Scientist: The target is a cupin type-2 domain-containing protein from Alphaproteobacteria.

Target sequence: MIGIAEIAPNVSIGRHTHPGPESGYLIEGGFELLIDGEAPRMLKAGDSYKVPPRTVHDAKTGPEGAKVIATYVVEKGQPIASPAK

Starting antibody Fv: VH: DVQLQESGPSLVKPSQTLSLTCSVTGDSITNGGWSWIRKFPGNRLEYMGYVILNGVTIYNPSLKSRISITRDTSKNQYYLDLNSVTTEDTATYYCANELGDYWGQGTLVTVSA VL: DIVLTQSPATLSVTPGNSVSLSCRASQSVGDLLHWYQQKSHESPRLLIKYVSTRVSGIPSRFSGSGSGTDFTLSINSVETEDFGMYFCQQDVILPGTFGGGTKLEIK

Predicted starting complex, target first:
């Protein structure tokens, strides 16, 4: 699956997982990427990232929000994202 | 079980904003994604977009800049706003979950002067 | 954009006969292709997901096949309750697109 995700300004999207790996490329804006077990990364337009399968992560946007080209390897019958603690 | 119900006006004037609400019972809208789909006269379906997580949306590119999908987790509702409507936006509007397992009954919205 | 072309636009059938409905994609959708049924005055109902997996409660007379760009929904021994619209949908390019539909009607 591939799509353009739009993220509102000044939000935490919430801790969540995906069944498969996520790959992303920031088109606009930026966010702090918070992957459990890794140091926080500040991303901006032109940056890319990967999240391993079933790995808890969050993103926190600044005033510009973000647009991301995101790809997901899906698991049949599972939602693209699930909330996590 | 999960039930979805659309609500809002059945008639909207051209150039105005069409605003609809989907009320969800039987599951939390924090679980997965939540969609708006519309059916035009002549039986064509269009996937408008969906909201997932807090503040994350994926929109149909043909509706870019006119569409907004938001949610209110305290009410277990999500919303469609479609700006600057024309008569070509006349359709039956459905809410549905991301996986397509659950659909609302649909609500006909007519755009007419 | 991925265009899904369904054919025929209308298919007239006598109950008891079998039919096949075609869906062609303008580019490969892998196995991310789904089928919906919509009867008059009802909401769409998911029938088949991922090309060939029947949704729980869908009769075994419905089956799906195909891959890549060419897909088929088969209805073995059509019943009177099966008349209505049938749509294919892809979700490789999000949020996804629907085909133009096939109307299944009584002959």
């Amino acid at each position: 699956m591939i799509g353009i995700a739009e993220i509102a300004p000044n939000v935490s999207i919430g801790r969540h997982t995906h069944p498969g790996p996520e790959s992303g490329y920031l088109i606009e804006g930026g966010f702090e990427l918070l992957i459990d077990g890794e140091a926080p990364r500040m991303l901006k337009a032109g940056d890319s990232y990967k999240v391993p399968p079933r790995t808890v992560h969050d993103a926190k946007t600044g005033p510009e929000g973000a647009k991301v080209i995101a790809t997901y390897v899906v698991e049949k019958g599972q939602p693209i994202a699930s909330p996590a603690k | 079980d999960v039930q979805l119900q659309e609500s809002g006006p059945s008639l909207v004037k051209p150039s105005q904003t069409l605003s609809l609400t989907c009320s969800v019972t039987g599951d939390s809208i924090t679980n997965g994604g939540w969609s708006w789909i519309r059916k035009f006269p002549g039986n064509r379906l269009e996937y408008m977009g969906y909201v997932i997580l807090n503040g994350v949306t994926i929109y149909n590119p043909s509706l870019k800049s006119r569409i907004s999908i938001t949610r209110d987790t305290s009410k277990n509702q999500y919303y469609l706003d479609l700006n600057s409507v024309t008569t070509e936006d006349t359709a039956t509007y459905y809410c549905a979950n991301e996986l397509g397992d659950y659909w609302g009954q649909g609500t006909l919205v007519t755009v007419s002067a | 954009d991925i265009v899904l072309t369904q054919s025929p636009a209308t298919l007239s059938v006598t109950p008891g006969n079998s039919v096949s409905l075609s869906c062609r994609a303008s580019q490969s959708v892998g196995d991310l292709l789904h089928w919906y049924q919509q009867k008059s005055h009802e909401s769409p109902r998911l029938l088949i997901k991922y090309v060939s997996t029947r949704v729980s409660g869908i009769p075994s007379r419905f089956s799906g096949s195909g891959s890549g760009t060419d897909f088929t929904l088969s209805i073995n021994s059509v019943e009177t309750e099966d008349f209505g619209m049938y749509f294919c949908q892809q979700d490789v390019i999000l949020p996804g697109t629907f085909g133009g539909g096939t109307k299944l009607e009584i002959k």

Every structure and binding outcome here comes from computed predictions of the interface, not from measurement.

With sequential numbering, H: and L: for the heavy and light chains, and no prefix for the target, what does H:Leu53Ile + H:Gly55Ile + H:Leu99Phe do?

Colleague: In CDR-H2, H:Leu53 rests against Ile13, His16 and Ala81, and H:Gly55 shares a backbone hydrogen bond with Ala8. H:Leu99 in CDR-H3 grazes Gly77 through Pro79. Computed binding goes down sharply. H:Ile53 keeps its partners and H:Phe99 makes fuller contact, but H:Ile55 trades the Ala8 bond for contact with Val11 and Ile13. H:Asn54 also loses its hydrogen bonds, suggesting that extra packing cannot replace the loop's backbone pairing.

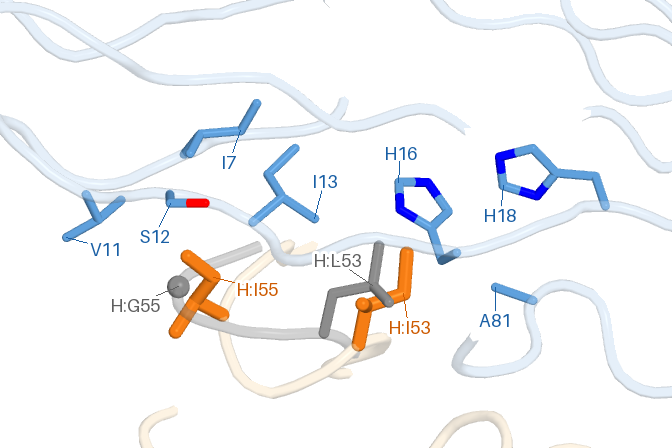
H:Leu53Ile + H:Gly55Ile near Val11, Ile13, His16 and Ala81, with old side chains gray, new ones orange and target residues blue. In every panel, a dashed line is a polar contact in that particular model; the text follows the consensus of the predictions, so the two can differ.

Scientist: What about H:Asn54Gly + H:Gly55Tyr + L:Ile93Leu?

Colleague: H:Asn54 hydrogen-bonds to the backbones of Ser12 and Ile13, H:Gly55 pairs with Ala8, and L:Ile93 in CDR-L3 touches Ile2. The modelled interaction gets weaker. H:Tyr55 keeps the Ala8 bond and reaches Val11 and Ile13, but H:Gly54 has no lasting contact, L:Leu93 only brushes Ile2, and H:Glu98 loses its hydrogen bond to Ile80. The missing bonds probably outweigh the gains.

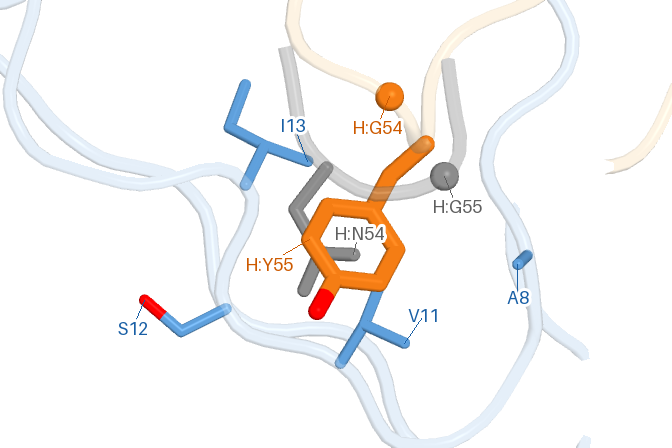
H:Asn54Gly + H:Gly55Tyr beside Ala8, Val11, Ser12 and Ile13.

Scientist: And H:Leu53Pro + H:Asn54Thr?

Colleague: Both original residues lie against Ile13, with the asparagine bonding to that loop's backbone. Computed binding falls steeply, and no reliable bound arrangement emerges. Proline may distort CDR-H2, though its effect cannot be separated from threonine's.

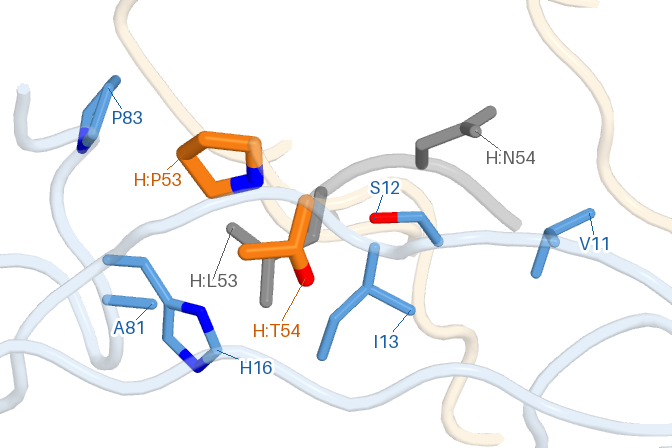
H:Leu53Pro + H:Asn54Thr with Ser12, Ile13, His16 and Ala81.

Scientist: How does H:Asn54Met + H:Gly55Leu fare?

Colleague: These positions supply the hydrogen bonds to Ser12, Ile13 and Ala8. The variant has a weaker modelled interaction. H:Met54 retains the Ile13 backbone bond but loses the Ser12 bond, and H:Leu55 touches Ala8 without bonding to it. Hydrophobic bulk seems a poor exchange for those polar links.

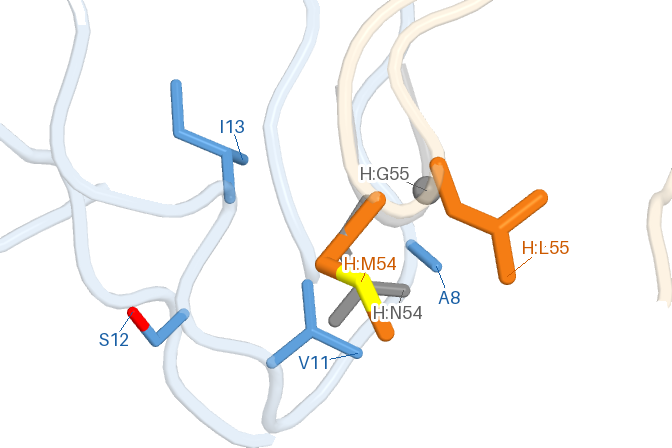
H:Asn54Met + H:Gly55Leu near Ala8, Val11, Ser12 and Ile13.

Scientist: What happens with H:Gly55Tyr + L:Asp31Tyr?

Colleague: The glycine bonds to Ala8, while L:Asp31 in CDR-L1 forms a salt bridge with Lys76. Computed binding goes down. H:Tyr55 preserves its bond and contacts Ala8 and Val11, but L:Tyr31 meets Lys76 without a complementary charge. That may contribute, as may H:Glu98 losing its Pro79 contact and Ile80 bond.

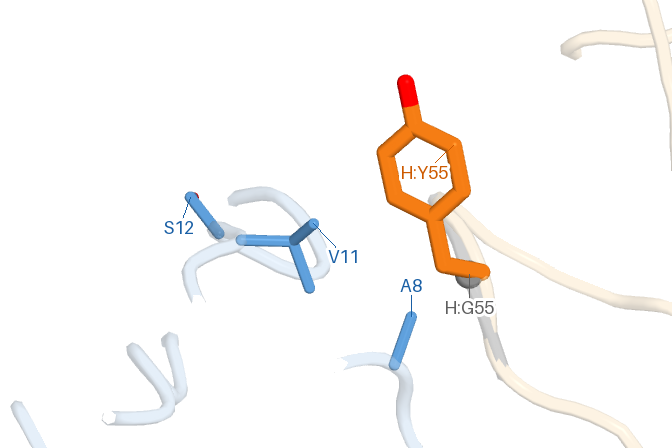
H:Gly55Tyr beside Ala8, Val11 and Ser12.

Scientist: And H:Gly32Asn + L:Asp91Tyr?

Colleague: H:Gly32 in CDR-H1 skims Pro79 and Ala81, and L:Asp91 in CDR-L3 sits against Met1. Computed binding is about unchanged, so the parent sequence stays. L:Tyr91 still contacts Met1, and H:Asn32 finds no steady partner. The H:Asn54 backbone bond to Ile13 and the L:Ile93 contact with Ile2 disappear, apparently at little net cost.

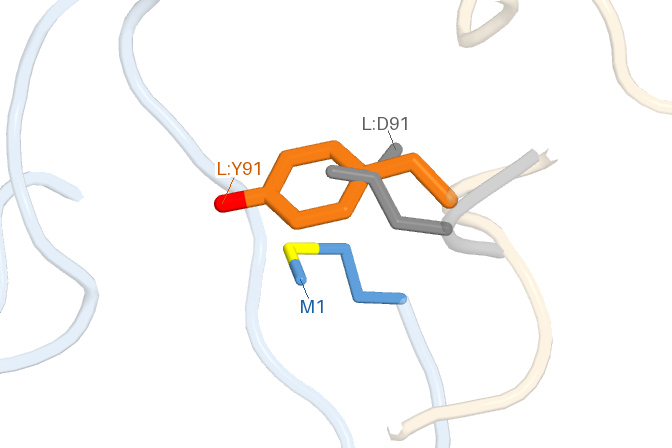
L:Asp91Tyr next to Met1.

Scientist: What does H:Gly55Asn + H:Thr57Lys do?

Colleague: Both positions pair with the target backbone, H:Gly55 at Ala8 and H:Thr57 at Glu6 in a strand. The modelled interaction weakens. H:Lys57 keeps its backbone bond but forms no salt bridge with Glu6, and H:Asn55 only grazes Glu6 through Ala8. Losing the Ala8 bond is one plausible cost.

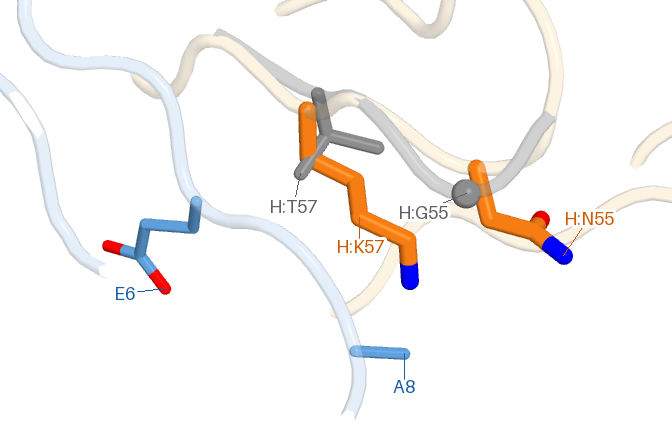
H:Gly55Asn + H:Thr57Lys alongside Glu6 and Ala8.

Scientist: How about H:Thr30Asn + H:Tyr59Phe + H:Glu98Phe?

Colleague: H:Thr30 in CDR-H1 scarcely reaches Pro83, and H:Tyr59 in CDR-H2 lies against Glu6. H:Glu98 in CDR-H3 contacts Pro79 and Ile80 and hydrogen-bonds to the latter's backbone. Computed binding drops a long way, leaving no trustworthy placement of the antibody. Phenylalanine's side chain cannot make glutamate's hydrogen bond, which is a possible cause among these changes.

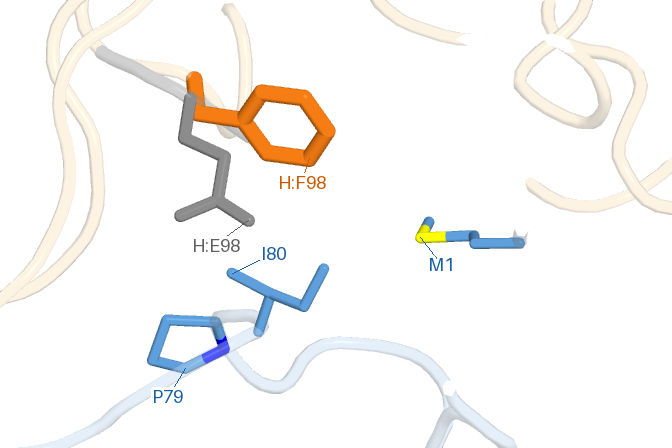
H:Glu98Phe laid onto the parent sequence's pose, near Met1, Pro79 and Ile80.

Scientist: What about H:Thr57Val + L:Ile93Asn + L:Leu94Ile?

Colleague: H:Thr57 pairs with Glu6 and L:Ile93 touches Ile2. L:Leu94 rests on Met1 and Ile2, with a backbone bond to Ile2. The modelled interaction gets stronger, and this becomes the parent sequence. H:Val57 and L:Ile94 keep those contacts, although L:Asn93 hardly meets Ile2 and H:Asn54 loses its Ile13 bond. The contacts don't explain the gain; perhaps valine and isoleucine, both good strand formers, suit pairing with the target's strand.

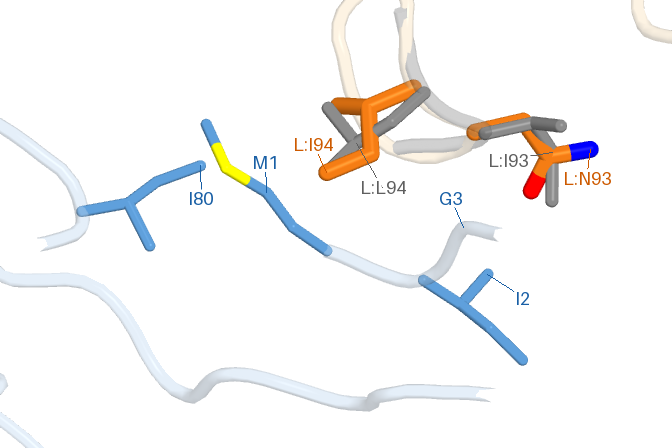
L:Ile93Asn + L:Leu94Ile with Met1, Ile2, Gly3 and Ile80.

Scientist: And H:Ile58Phe + L:Asn93Ile?

Colleague: H:Ile58 in CDR-H2 now lies over Ile4 and Ala5, while L:Asn93 brushes Ile2. Computed binding goes up, and both substitutions are carried forward. H:Phe58 spreads across Gly3, Ile4, Ala5 and Tyr72, and the H:Asn54 bond to Ile13 returns. The restored L:Ile93 still makes only marginal contact, so the ring's wider coverage of the strands is a plausible explanation, though it isn't isolated.

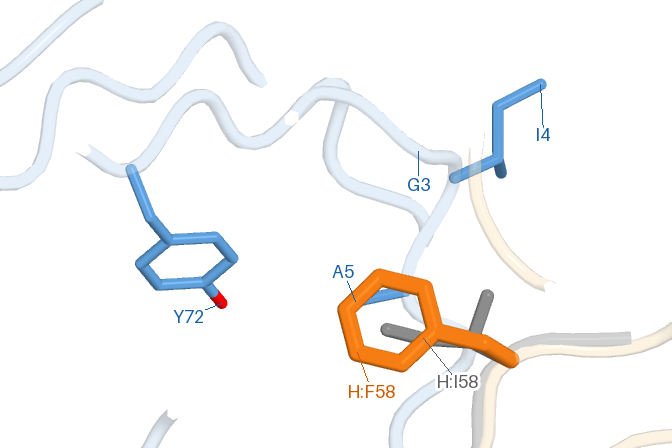
H:Ile58Phe beside Gly3, Ile4, Ala5 and Tyr72.

Scientist: What follows from H:Tyr59Leu + H:Glu98Tyr?

Colleague: The tyrosine being replaced contacts Glu6, and the glutamate holds Pro79 and Ile80. The modelled interaction becomes much weaker. H:Leu59 scarcely reaches Glu6, while H:Tyr98 leaves its loop partners and merely grazes Met1. Loosening both sites probably accounts for the drop.

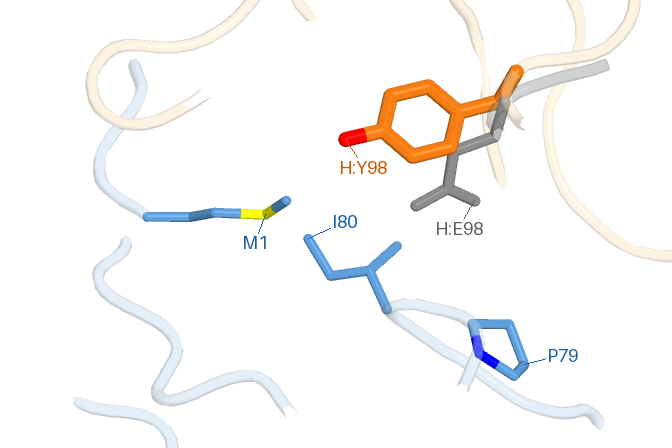
H:Glu98Tyr with Met1, Pro79 and Ile80.

Scientist: How does H:Ile52Phe + H:Tyr59Trp do?

Colleague: H:Ile52 in CDR-H2 leans on Ile80, and H:Tyr59 on Glu6. There is a large fall in computed binding. Both new rings keep those partners and H:Phe52 adds Ala81, while H:Leu99 loses Gly77. These contacts hardly explain so large an effect, though the bigger side chains may strain the fit.

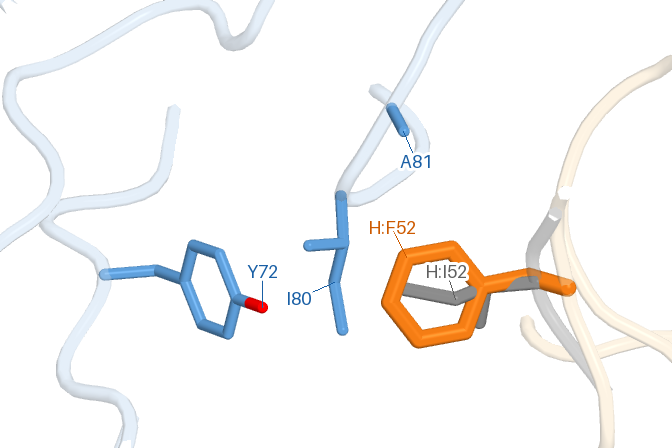
H:Ile52Phe near Tyr72, Ile80 and Ala81.

Scientist: What about L:Tyr50Asp + L:Val92Glu?

Colleague: L:Tyr50 in CDR-L2 lies against Lys76 and hydrogen-bonds to the Gly77 backbone. L:Val92 in CDR-L3 pairs with the backbone of Ile2. The modelled interaction strengthens, making this the parent sequence. L:Asp50 keeps the Lys76 contact but gives up the Gly77 bond, and L:Glu92 preserves the backbone pairing. Extra negative charge near Lys76 may help, but no new salt bridge appears, and either substitution could be responsible.

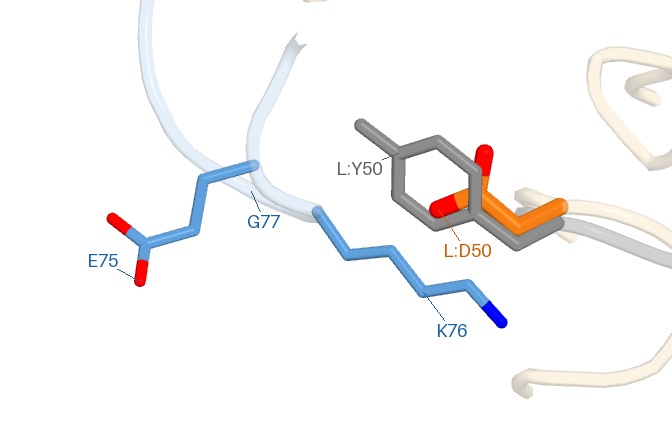
L:Tyr50Asp beside Glu75, Lys76 and Gly77.

Scientist: And H:Ile52Val + H:Glu98Ser + L:Ile93Thr?

Colleague: H:Ile52 and H:Glu98 both meet Ile80, the glutamate also touching Pro79, and L:Ile93 skims Ile2. Computed binding goes far down, and the complex has no dependable geometry. The shorter heavy-chain side chains may leave Ile80 unsupported.

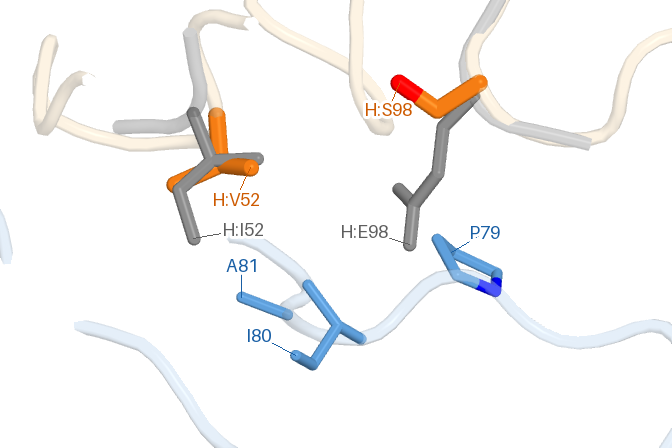
H:Ile52Val + H:Glu98Ser laid onto the parent sequence's pose, near Pro79, Ile80 and Ala81.

Scientist: What does H:Phe58Ile + L:Asp50Tyr do?

Colleague: It restores starting residues where H:Phe58 covers Gly3 through Ala5 and Tyr72, and L:Asp50 meets Lys76. The modelled interaction is far weaker. L:Tyr50 regains the Gly77 bond, but H:Ile58 misses Gly3 and Tyr72, and H:Asn54 loses its Ile13 bond. This suggests that the phenylalanine, the aspartate or both matter more than the recovered bond.

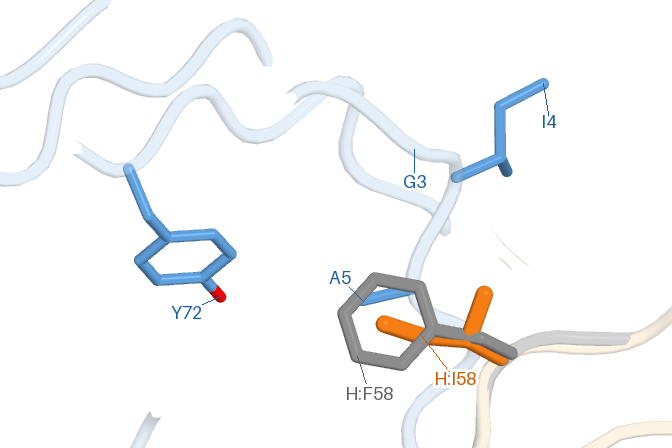
H:Phe58Ile with Gly3, Ile4, Ala5 and Tyr72.

Scientist: How about H:Leu53Phe + H:Gly55Lys?

Colleague: The leucine sits among Ile13, His16 and Ala81, and the glycine pairs with Ala8. Computed binding declines steeply. H:Phe53 loses Ile13, while H:Lys55 keeps the backbone bond and rests against Ala8. The ring may fit poorly, or this turn may need glycine's conformational freedom even when the bond survives.

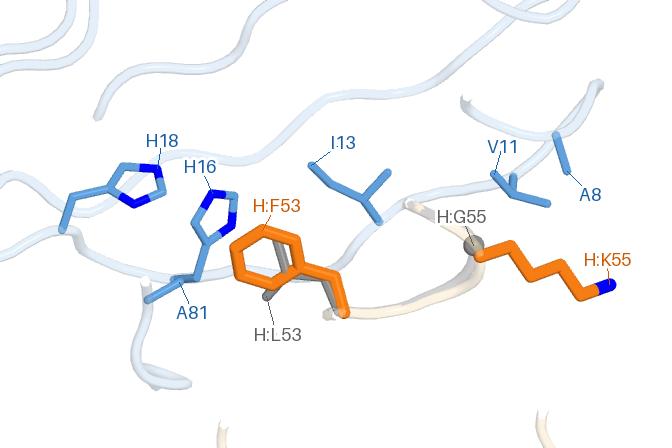
H:Leu53Phe + H:Gly55Lys near Ala8, Ile13, His16 and Ala81.

Scientist: And H:Gly32Phe + L:Ile94Phe?

Colleague: H:Gly32 lightly touches Pro79 and Ala81, while L:Ile94 covers Met1, Ile2 and Gly3. The modelled interaction weakens greatly. H:Phe32 makes no stable contact. L:Phe94 keeps Met1 and the Ile2 backbone bond but no longer nestles against Ile2 or Gly3, and L:Asp91 loses Met1. Despite gains elsewhere, including L:Leu32 against Val74, either ring may disturb the fit.

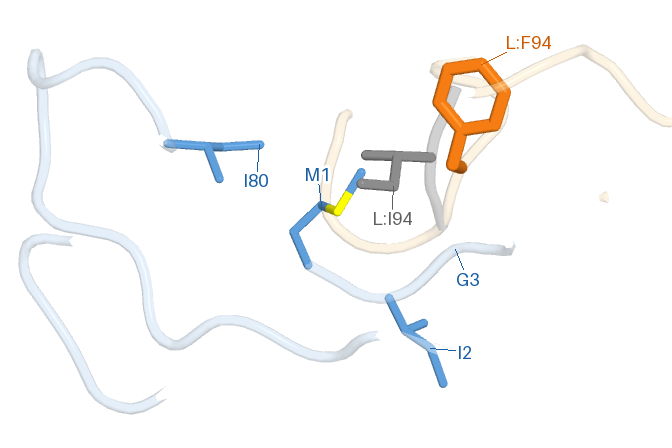
L:Ile94Phe beside Met1, Ile2, Gly3 and Ile80.

Scientist: Which design comes out best overall?

Colleague: The one carrying H:Thr57Val + H:Ile58Phe + L:Tyr50Asp + L:Val92Glu + L:Leu94Ile. Its computed binding is far above the starting design's, and its interface is confidently predicted.

Final sequence: VH: DVQLQESGPSLVKPSQTLSLTCSVTGDSITNGGWSWIRKFPGNRLEYMGYVILNGVVFYNPSLKSRISITRDTSKNQYYLDLNSVTTEDTATYYCANELGDYWGQGTLVTVSA VL: DIVLTQSPATLSVTPGNSVSLSCRASQSVGDLLHWYQQKSHESPRLLIKDVSTRVSGIPSRFSGSGSGTDFTLSINSVETEDFGMYFCQQDEIIPGTFGGGTKLEIK

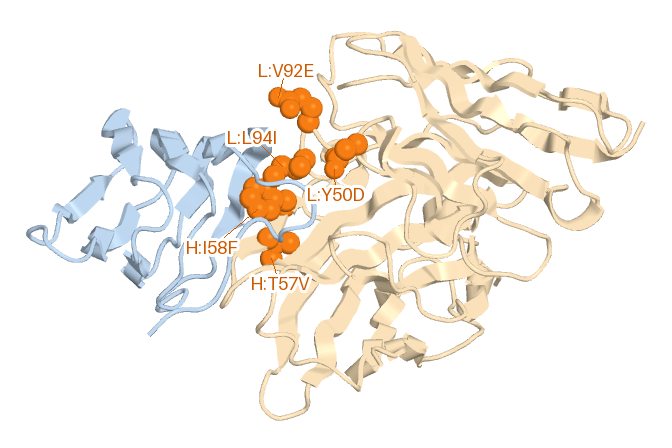
The whole final complex, with the target pale blue, the binder pale orange and side chains that differ from the start as orange spheres.

Scientist: So what does this target want from a binder?

Colleague: The predictions favor backbone pairing along its N-terminal strand and the following loop: L:Glu92 and L:Ile94 with Ile2, H:Val57 with Glu6, H:Gly55 with Ala8, and H:Asn54 with Ile13, alongside its bond to Ser12. Around those bonds they favor hydrophobic side chains of matching size. That means aliphatic H:Leu53 and H:Val56 against Ile13, H:Ile52 against Ile80, and L:Ile94 over Met1 through Gly3, with aromatic H:Phe58 reaching Tyr72 and H:Tyr59 against Glu6.

At the loop from Lys76 to Ile80, they favor acidic residues: L:Asp31 for the salt bridge, possibly L:Asp50 beside it, and H:Glu98 for the bond to Ile80's backbone.

They argue against replacing H:Gly55, H:Glu98, H:Leu53, H:Asn54 or H:Tyr59, since every variant doing so lowers computed binding, and they give no support to phenylalanine in place of H:Ile52 or L:Ile94. Because all the substitutions come in combinations, each single-position preference remains an inference.